Substitutions in a minibinder against FrzB

The target is the bacterial frizzy aggregation protein FrzB.

Target sequence: MDLLFFDIGATLYGTDASQVLRIDRALPEDLTLAELGLPHRGNRAIVFDTPEGEAHLKVDAVHGVRSIPVNSLRRMPPTAGAAAYAVGVCLEEARTVLLIDLVETARTQGRH

Starting binder sequence: MDRKAALKFFKEKGYTAKEAIITLIAYVGAISPSEDDLEFVIDVIKNRKNELTAKEVRFLLRGAEQYMGPKRAEKVKKVLRKVLKEAEN

Co-folded model of the target and the binder:
Amino acid sequence: MDLLFFDIGATLYGTDASQVLRIDRALPEDLTLAELGLPHRGNRAIVFDTPEGEAHLKVDAVHGVRSIPVNSLRRMPPTAGAAAYAVGVCLEEARTVLLIDLVETARTQGRH
Amino acid sequence: MDRKAALKFFKEKGYTAKEAIITLIAYVGAISPSEDDLEFVIDVIKNRKNELTAKEVRFLLRGAEQYMGPKRAEKVKKVLRKVLKEAEN
């Protein structure tokens, strides 16, 4: 599975790269996820497709796409409501990467 | 988090103790400010400690440091250090 890796704050996150259209310059109105930390120095945004159109998520850095074995992925137990965007973890050797669903992220923020 | 649903999910999907615990550490550290969810992580560690190798406990210690602020991380690490001592005997 191809995962896009990125930073928000000091923490590394991952998402399904198939949802990503492009990486672009961040705009002031772009989404943030306060639960993951606020971007500090980055001027980048992940642009992705939703049923309502294109959405932008503001991030600090984008590290690129890596092909990850499916057996390194673990799904999150059911987390209804506001935490639904946290879909699992990627188990890399010495570290764990929290996986988020970009479309669910936009849906969650749109309800605030 | 619904504890019963989460435990059922881990059992049905065949998660190892390491996998279940690191998944909860990531969730609680990055997502949930709930002290009840933090206690749930600690409870799972205590209940499944005999399934963990020393290497796996060291992995979980790194996960707690990665995801949690120092105060919450210390609570989890305290329990994990006790488990590590037992695993090395």

Every structure and binding outcome here is a computer prediction rather than a measurement.

The first round tries A6V+Y15Q. Binder A6, in helix 1, rests on target P77, while loop residue Y15 lies against target R74 and hydrogen-bonds to the R75 backbone. How does this variant stack up against the starting design? It is predicted to fall behind. V6 still meets P77, but Q15 only grazes R74 and R75, so losing the tyrosine is the likelier cause. The starting design remains the current lead.

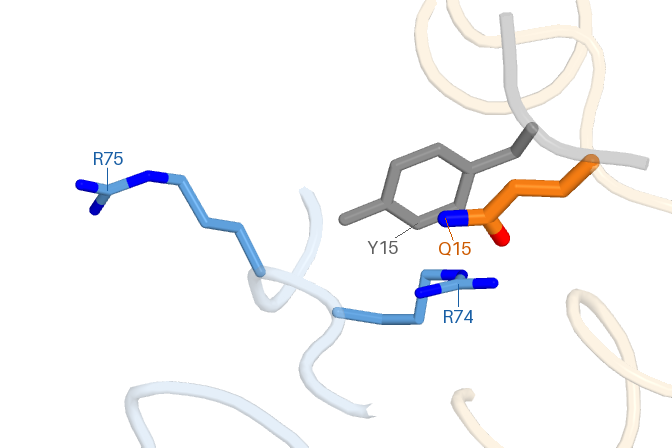
Y15Q beside target R74 and R75, with the old side chain in gray, the new one in orange and target residues in blue. Only one of the repeated predictions is pictured each time, with dashes for its possible hydrogen bonds; the text goes by what most predictions agree on, which may be fewer bonds.

F9S+F10I changes helix 1, where F9 covers the target from R75 to P78 and F10 touches P77. What happens to binding? It is expected to deteriorate sharply, and the binder cannot be placed reliably. Lost aromatic packing against the prolines is a plausible reason, though the two substitutions cannot be separated.

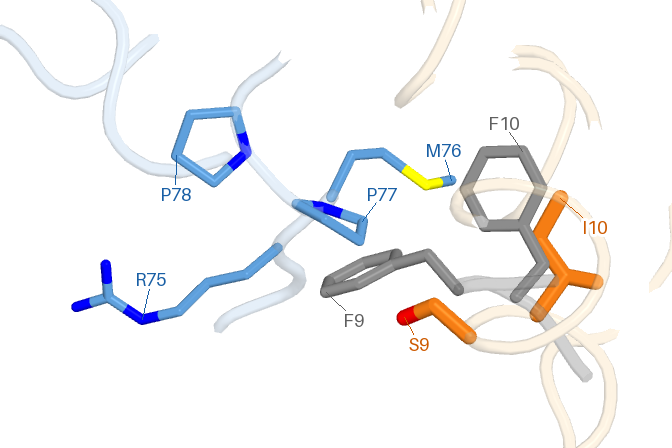
F9S+F10I with target R75, M76, P77 and P78.

F10S+I22Y replaces the ring on target P77 and a helix 2 isoleucine that touches target T96. How does its affinity compare with that of the current lead? In the prediction it falls far short. No dependable complex emerges, so we can only suppose that serine gives up packing, tyrosine crowds its site, or both.

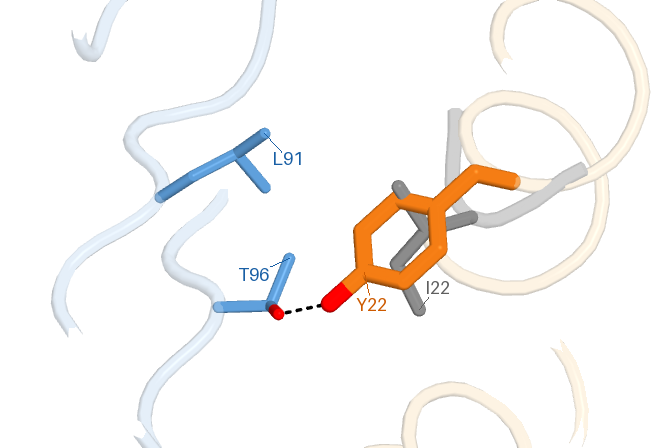
I22Y with target L91 and T96.

Binder A30, in helix 2, scarcely reaches target E35, L36 and L98. Is A30K better, worse or the same for binding? Better, by prediction. K30 lies along target T11 and L98 and hydrogen-bonds to T11. Lysine's long carbon chain and polar tip apparently bridge a gap that alanine leaves open. This variant becomes the current lead.

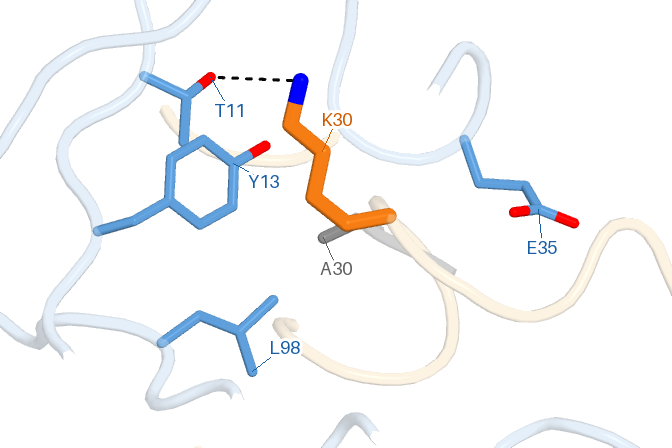
A30K with target T11, Y13, E35 and L98.

Y27F+F59Y removes one hydroxyl and adds another. Y27 in helix 2 touches target M76, T79 and A83, and F59 in helix 4 touches target R95. How does the pair stack up against the current lead? It comes out ahead in predicted binding. F27 stays on M76, while Y59 packs against target E93, A94 and R95 and hydrogen-bonds to T96 and the backbone of E92 and R95. Binder R62 also gains a hydrogen bond to the A94 backbone. These polar contacts may explain the gain, but neither substitution is tested alone. Both are carried forward.

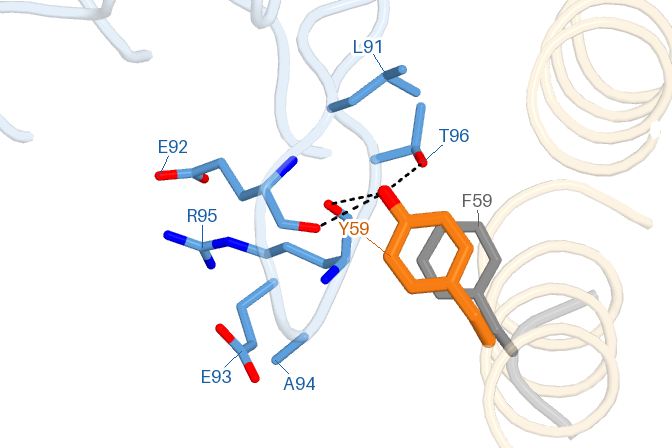
F59Y with the target stretch from L91 to T96.

M1R+Y15Q alters the binder's first residue, which touches target P77 and T79, and the tyrosine that holds target R74 and R75. What happens to binding? Predicted binding drops steeply, with no trustworthy arrangement of the two chains. Y15Q has now appeared in two losing variants, which casts suspicion on it without clearing M1R.

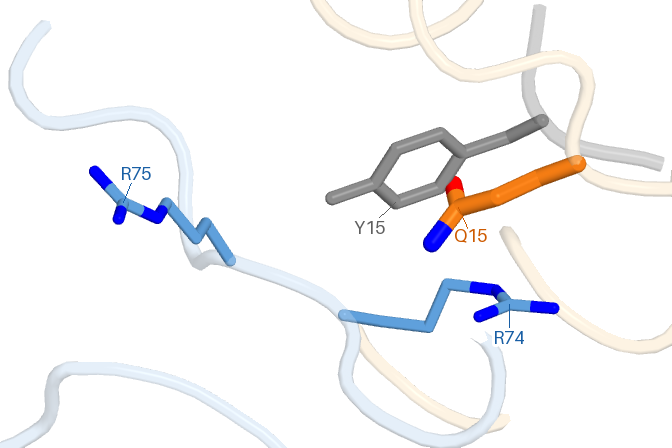
Y15Q with target R74 and R75.

F27V shrinks a helix 2 side chain that sits on target M76. How does its affinity compare with that of the current lead? It is predicted to fall short. V27 still reaches M76, but binder M1 loses target P77 and binder Y67 loses target T11. A short, branched side chain probably fills this space less well than a ring.

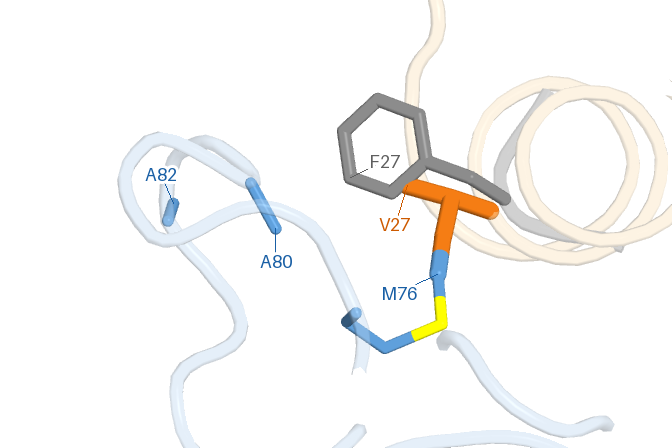
F27V with target M76, A80 and A82.

The next round tries A26E+K30H in helix 2. A26 only brushes target M76, V89 and L98, while K30 touches target T11 and L98 and hydrogen-bonds to T11. Is the variant better, worse or the same? Much worse in computed binding. E26 meets V89 and hydrogen-bonds to target T96, but H30 lacks the bond to T11, and binder Y59 loses hold of target A94 and R95. Both the lost contacts and a charge placed among nonpolar residues could contribute.

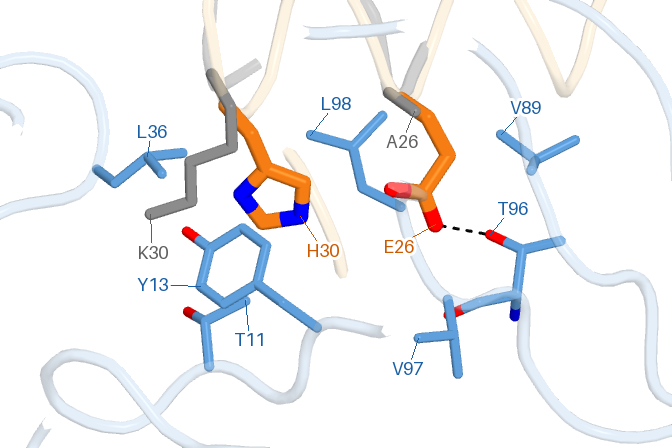
A26E+K30H with target T11, Y13, L36, V89, T96, V97 and L98.

Binder E19, in helix 2, touches target R74 and L91 and forms a salt bridge with R74. How does E19W stack up against the current lead? Its predicted binding is far behind. Tryptophan touches the same residues but cannot pair with arginine's charge, suggesting that packing alone is not enough here.

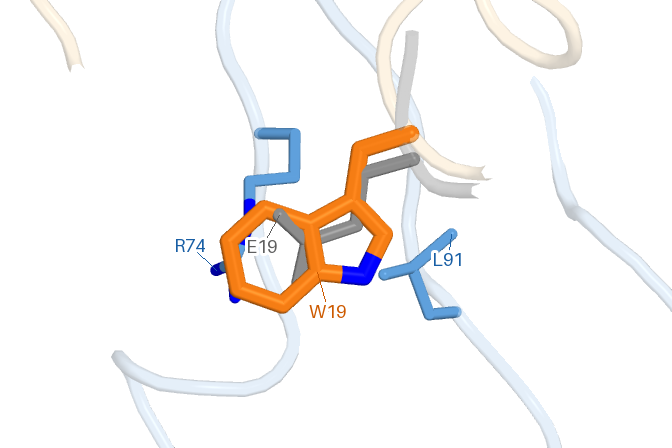
E19W with target R74 and L91.

In helix 2, I22 rests on target T96 and T23 on target M76. What happens when the binder carries I22R+T23G? Binding is expected to weaken greatly, and there is no reliable complex to inspect. Arginine brings charge to a packing position, while glycine removes a side chain and tends to destabilize helices, so either could be responsible.

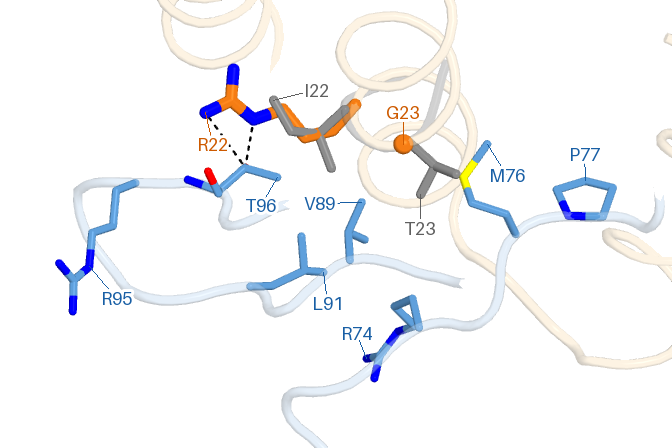
I22R+T23G with target R74, M76, P77, V89, L91, R95 and T96.

T23F puts a ring in place of that same threonine on target M76. How does its affinity compare with that of the current lead? The modelled affinity is far lower. F23 keeps the M76 contact, but binder M1 and A6 lose target P77, and binder I31 loses target Y85. The ring may be wedging the surfaces apart.

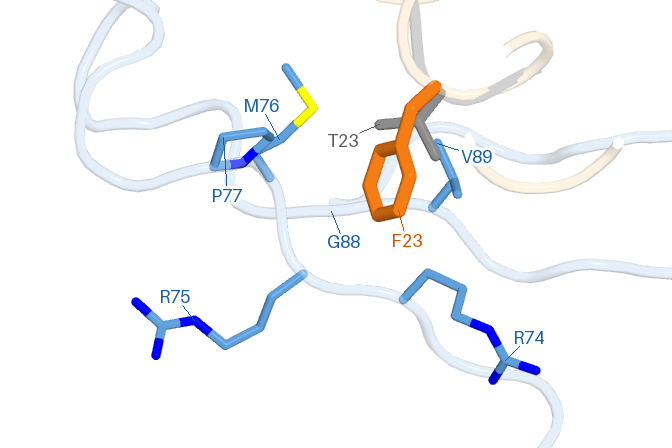
T23F with target R74 to P77, G88 and V89.

A6I+Y59D enlarges the alanine on target P77 and replaces the tyrosine lying along target E92 to T96. Is it better, worse or the same for binding? Far worse, the prediction says. I6 still touches P77, but D59 hardly reaches target E93, and binder R62 loses its bond to the A94 backbone. Aspartate may be repelled by the target's nearby glutamates, although added bulk at position 6 could also matter.

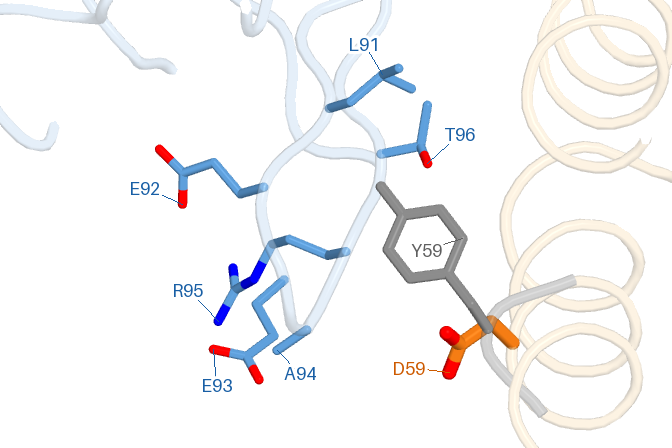
Y59D with target L91 to T96.

F9E+Y59R puts charges in place of the rings that cover target R75 to P78 and E92 to T96. How does it stack up against the current lead? It trails far behind in predicted binding, and its position on the target is uncertain. Removing aromatic packing from two patches at once is a reasonable explanation.

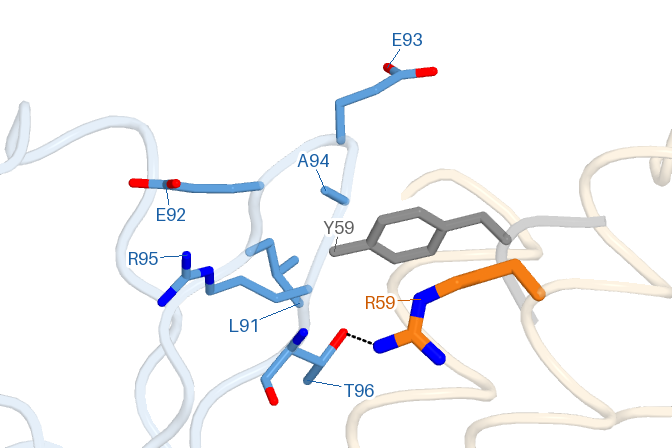
Y59R with target L91 to T96.

Y59Q+Y67L replaces two helix 4 tyrosines. Y59 follows target E92 to T96, while Y67 touches target T11, T96 and L98 and hydrogen-bonds to the backbone of the latter two. What happens to binding? It is predicted to stay about level. Yet Q59 makes no lasting contact, and L67 keeps only its packing on T96. The contacts do not explain this tolerance. The current lead keeps both tyrosines.

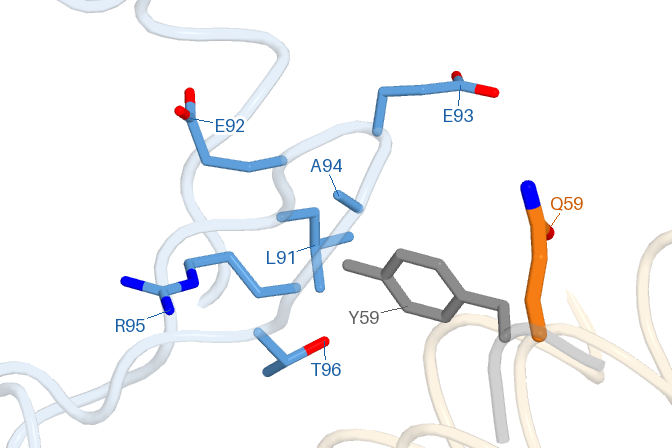
Y59Q with target L91 to T96.

K13E+I31F changes a helix 1 lysine with no regular partner and a helix 2 isoleucine on target A83, Y85 and A86. How does its affinity compare with that of the current lead? It is predicted to outperform it by a wide margin. E13 forms a salt bridge with target R75, and F31 keeps the isoleucine's contacts while reaching target E35, L36 and L98. Charge pairing and fuller packing may both help, in unknown shares. Both substitutions join the current lead.

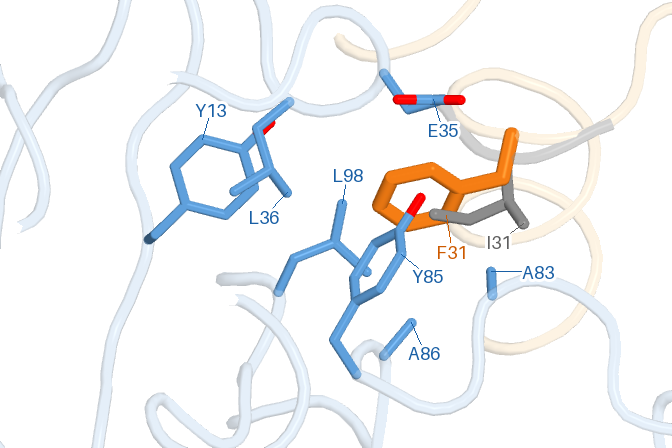
I31F with target Y13, E35, L36, A83, Y85, A86 and L98.

E19Q removes the charge from the glutamate that pairs with target R74 and touches L91. Is it better, worse or the same? Much worse in predicted binding. Q19 touches both residues and even hydrogen-bonds to R74, but the salt bridge is gone. Since the shape hardly changes, the negative charge appears to be what counts, as E19W also suggests.

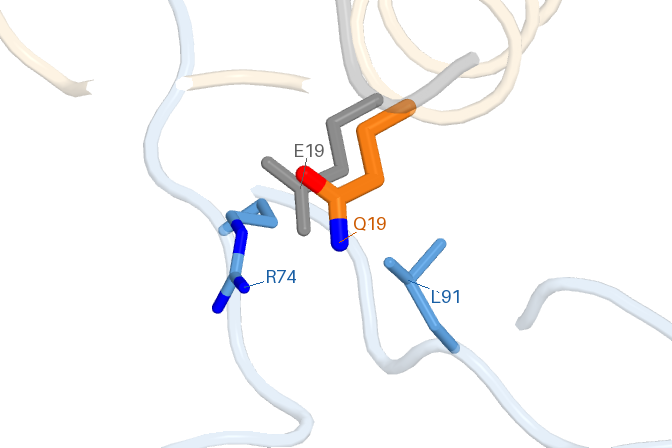
E19Q with target R74 and L91.

F9W enlarges the helix 1 ring that spans target R75 to P78. How does it stack up against the current lead? Computed binding puts it far behind. W9 touches the same residues, but binder A5 shifts from target P78 to T79, and binder F27 trades target T79 and A83 for A80. The larger ring seems to disturb the fit along this target loop.

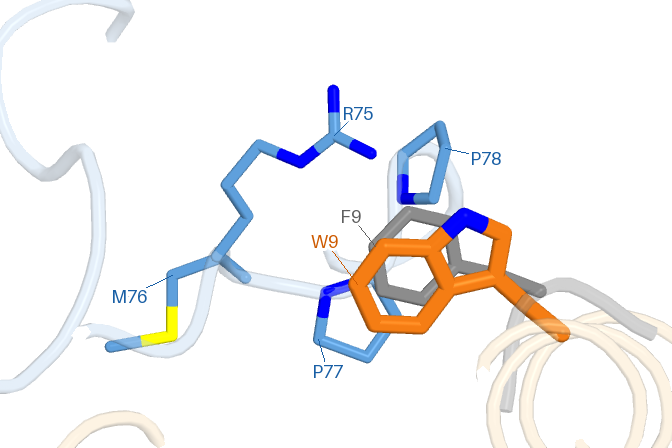
F9W with target R75, M76, P77 and P78.

F27Y+Y59F restores two starting residues. F27 now touches target M76, T79, A82, A83 and A86, and Y59 hydrogen-bonds to target E92, R95 and T96. What happens to binding? It is expected to deteriorate. Y27 retains only M76 and T79, while F59 rests on target A94 and R95 without hydrogen bonds. A hydroxyl may suit the alanine-rich patch poorly and the exposed backbone well, but again the two effects are not separated.

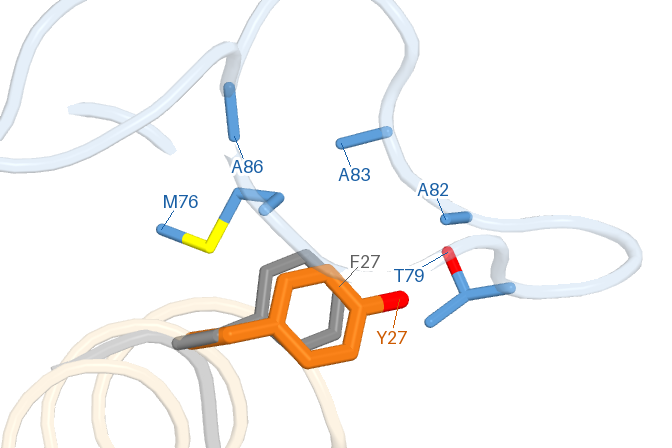
F27Y with target M76, T79, A82, A83 and A86.

F9M+E19D replaces the ring on target R75 to P78 and shortens the acid paired with target R74. How does its affinity compare with that of the current lead? It is predicted to fall far short. Both new residues keep the old partners, salt bridge included, so the contacts do not account for the loss. Ring shape or side-chain reach may matter.

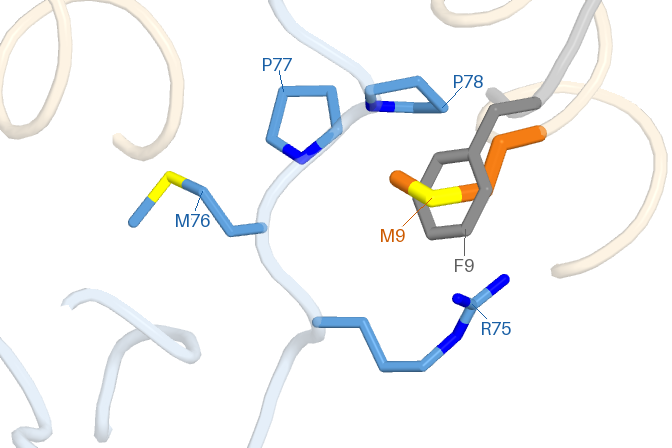
F9M with target R75, M76, P77 and P78.

The best design overall carries K13E+Y27F+A30K+I31F+F59Y. It is predicted to bind far better than the starting design, and its interface is modelled with confidence.

Final binder sequence: MDRKAALKFFKEEGYTAKEAIITLIAFVGKFSPSEDDLEFVIDVIKNRKNELTAKEVRYLLRGAEQYMGPKRAEKVKKVLRKVLKEAEN

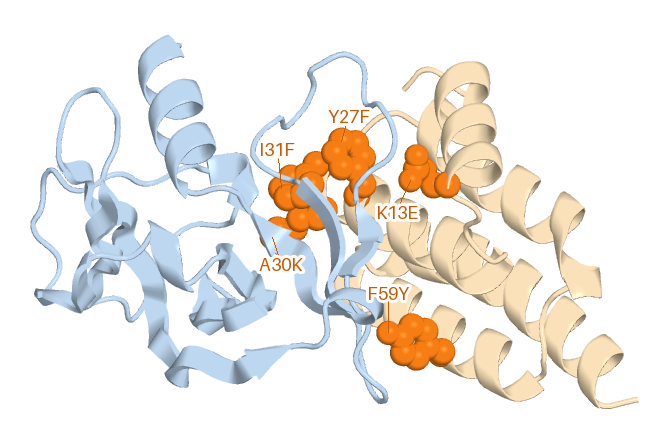
The whole final complex, with the target in pale blue, the binder in pale orange and side chains that differ from the start as orange spheres.

Against FrzB, the predictions favor acidic side chains facing the target's arginines: glutamate at binder position 19 for R74 and probably at 13 for R75. They favor phenylalanine at 9 over target R75 to P78, phenylalanine at 27 on target M76 and the nearby alanines, and lysine at 30 reaching target T11. Phenylalanine at 31, between target L36 and Y85, is supported only together with E13. Paired substitutions also argue, less firmly, for keeping binder F10, Y15 and I22. Tyrosines at 59 and 67 hydrogen-bond to the target backbone, though glutamine and leucine together do about as well.

The predictions disfavor losing the charge at binder position 19, enlarging 9 to tryptophan, replacing the compact threonine at 23 with a ring, and shrinking 27 to valine. Variants with new charges at 1, 9, 22, 26 or 59 also fare poorly, although each carries a second substitution that may share the blame.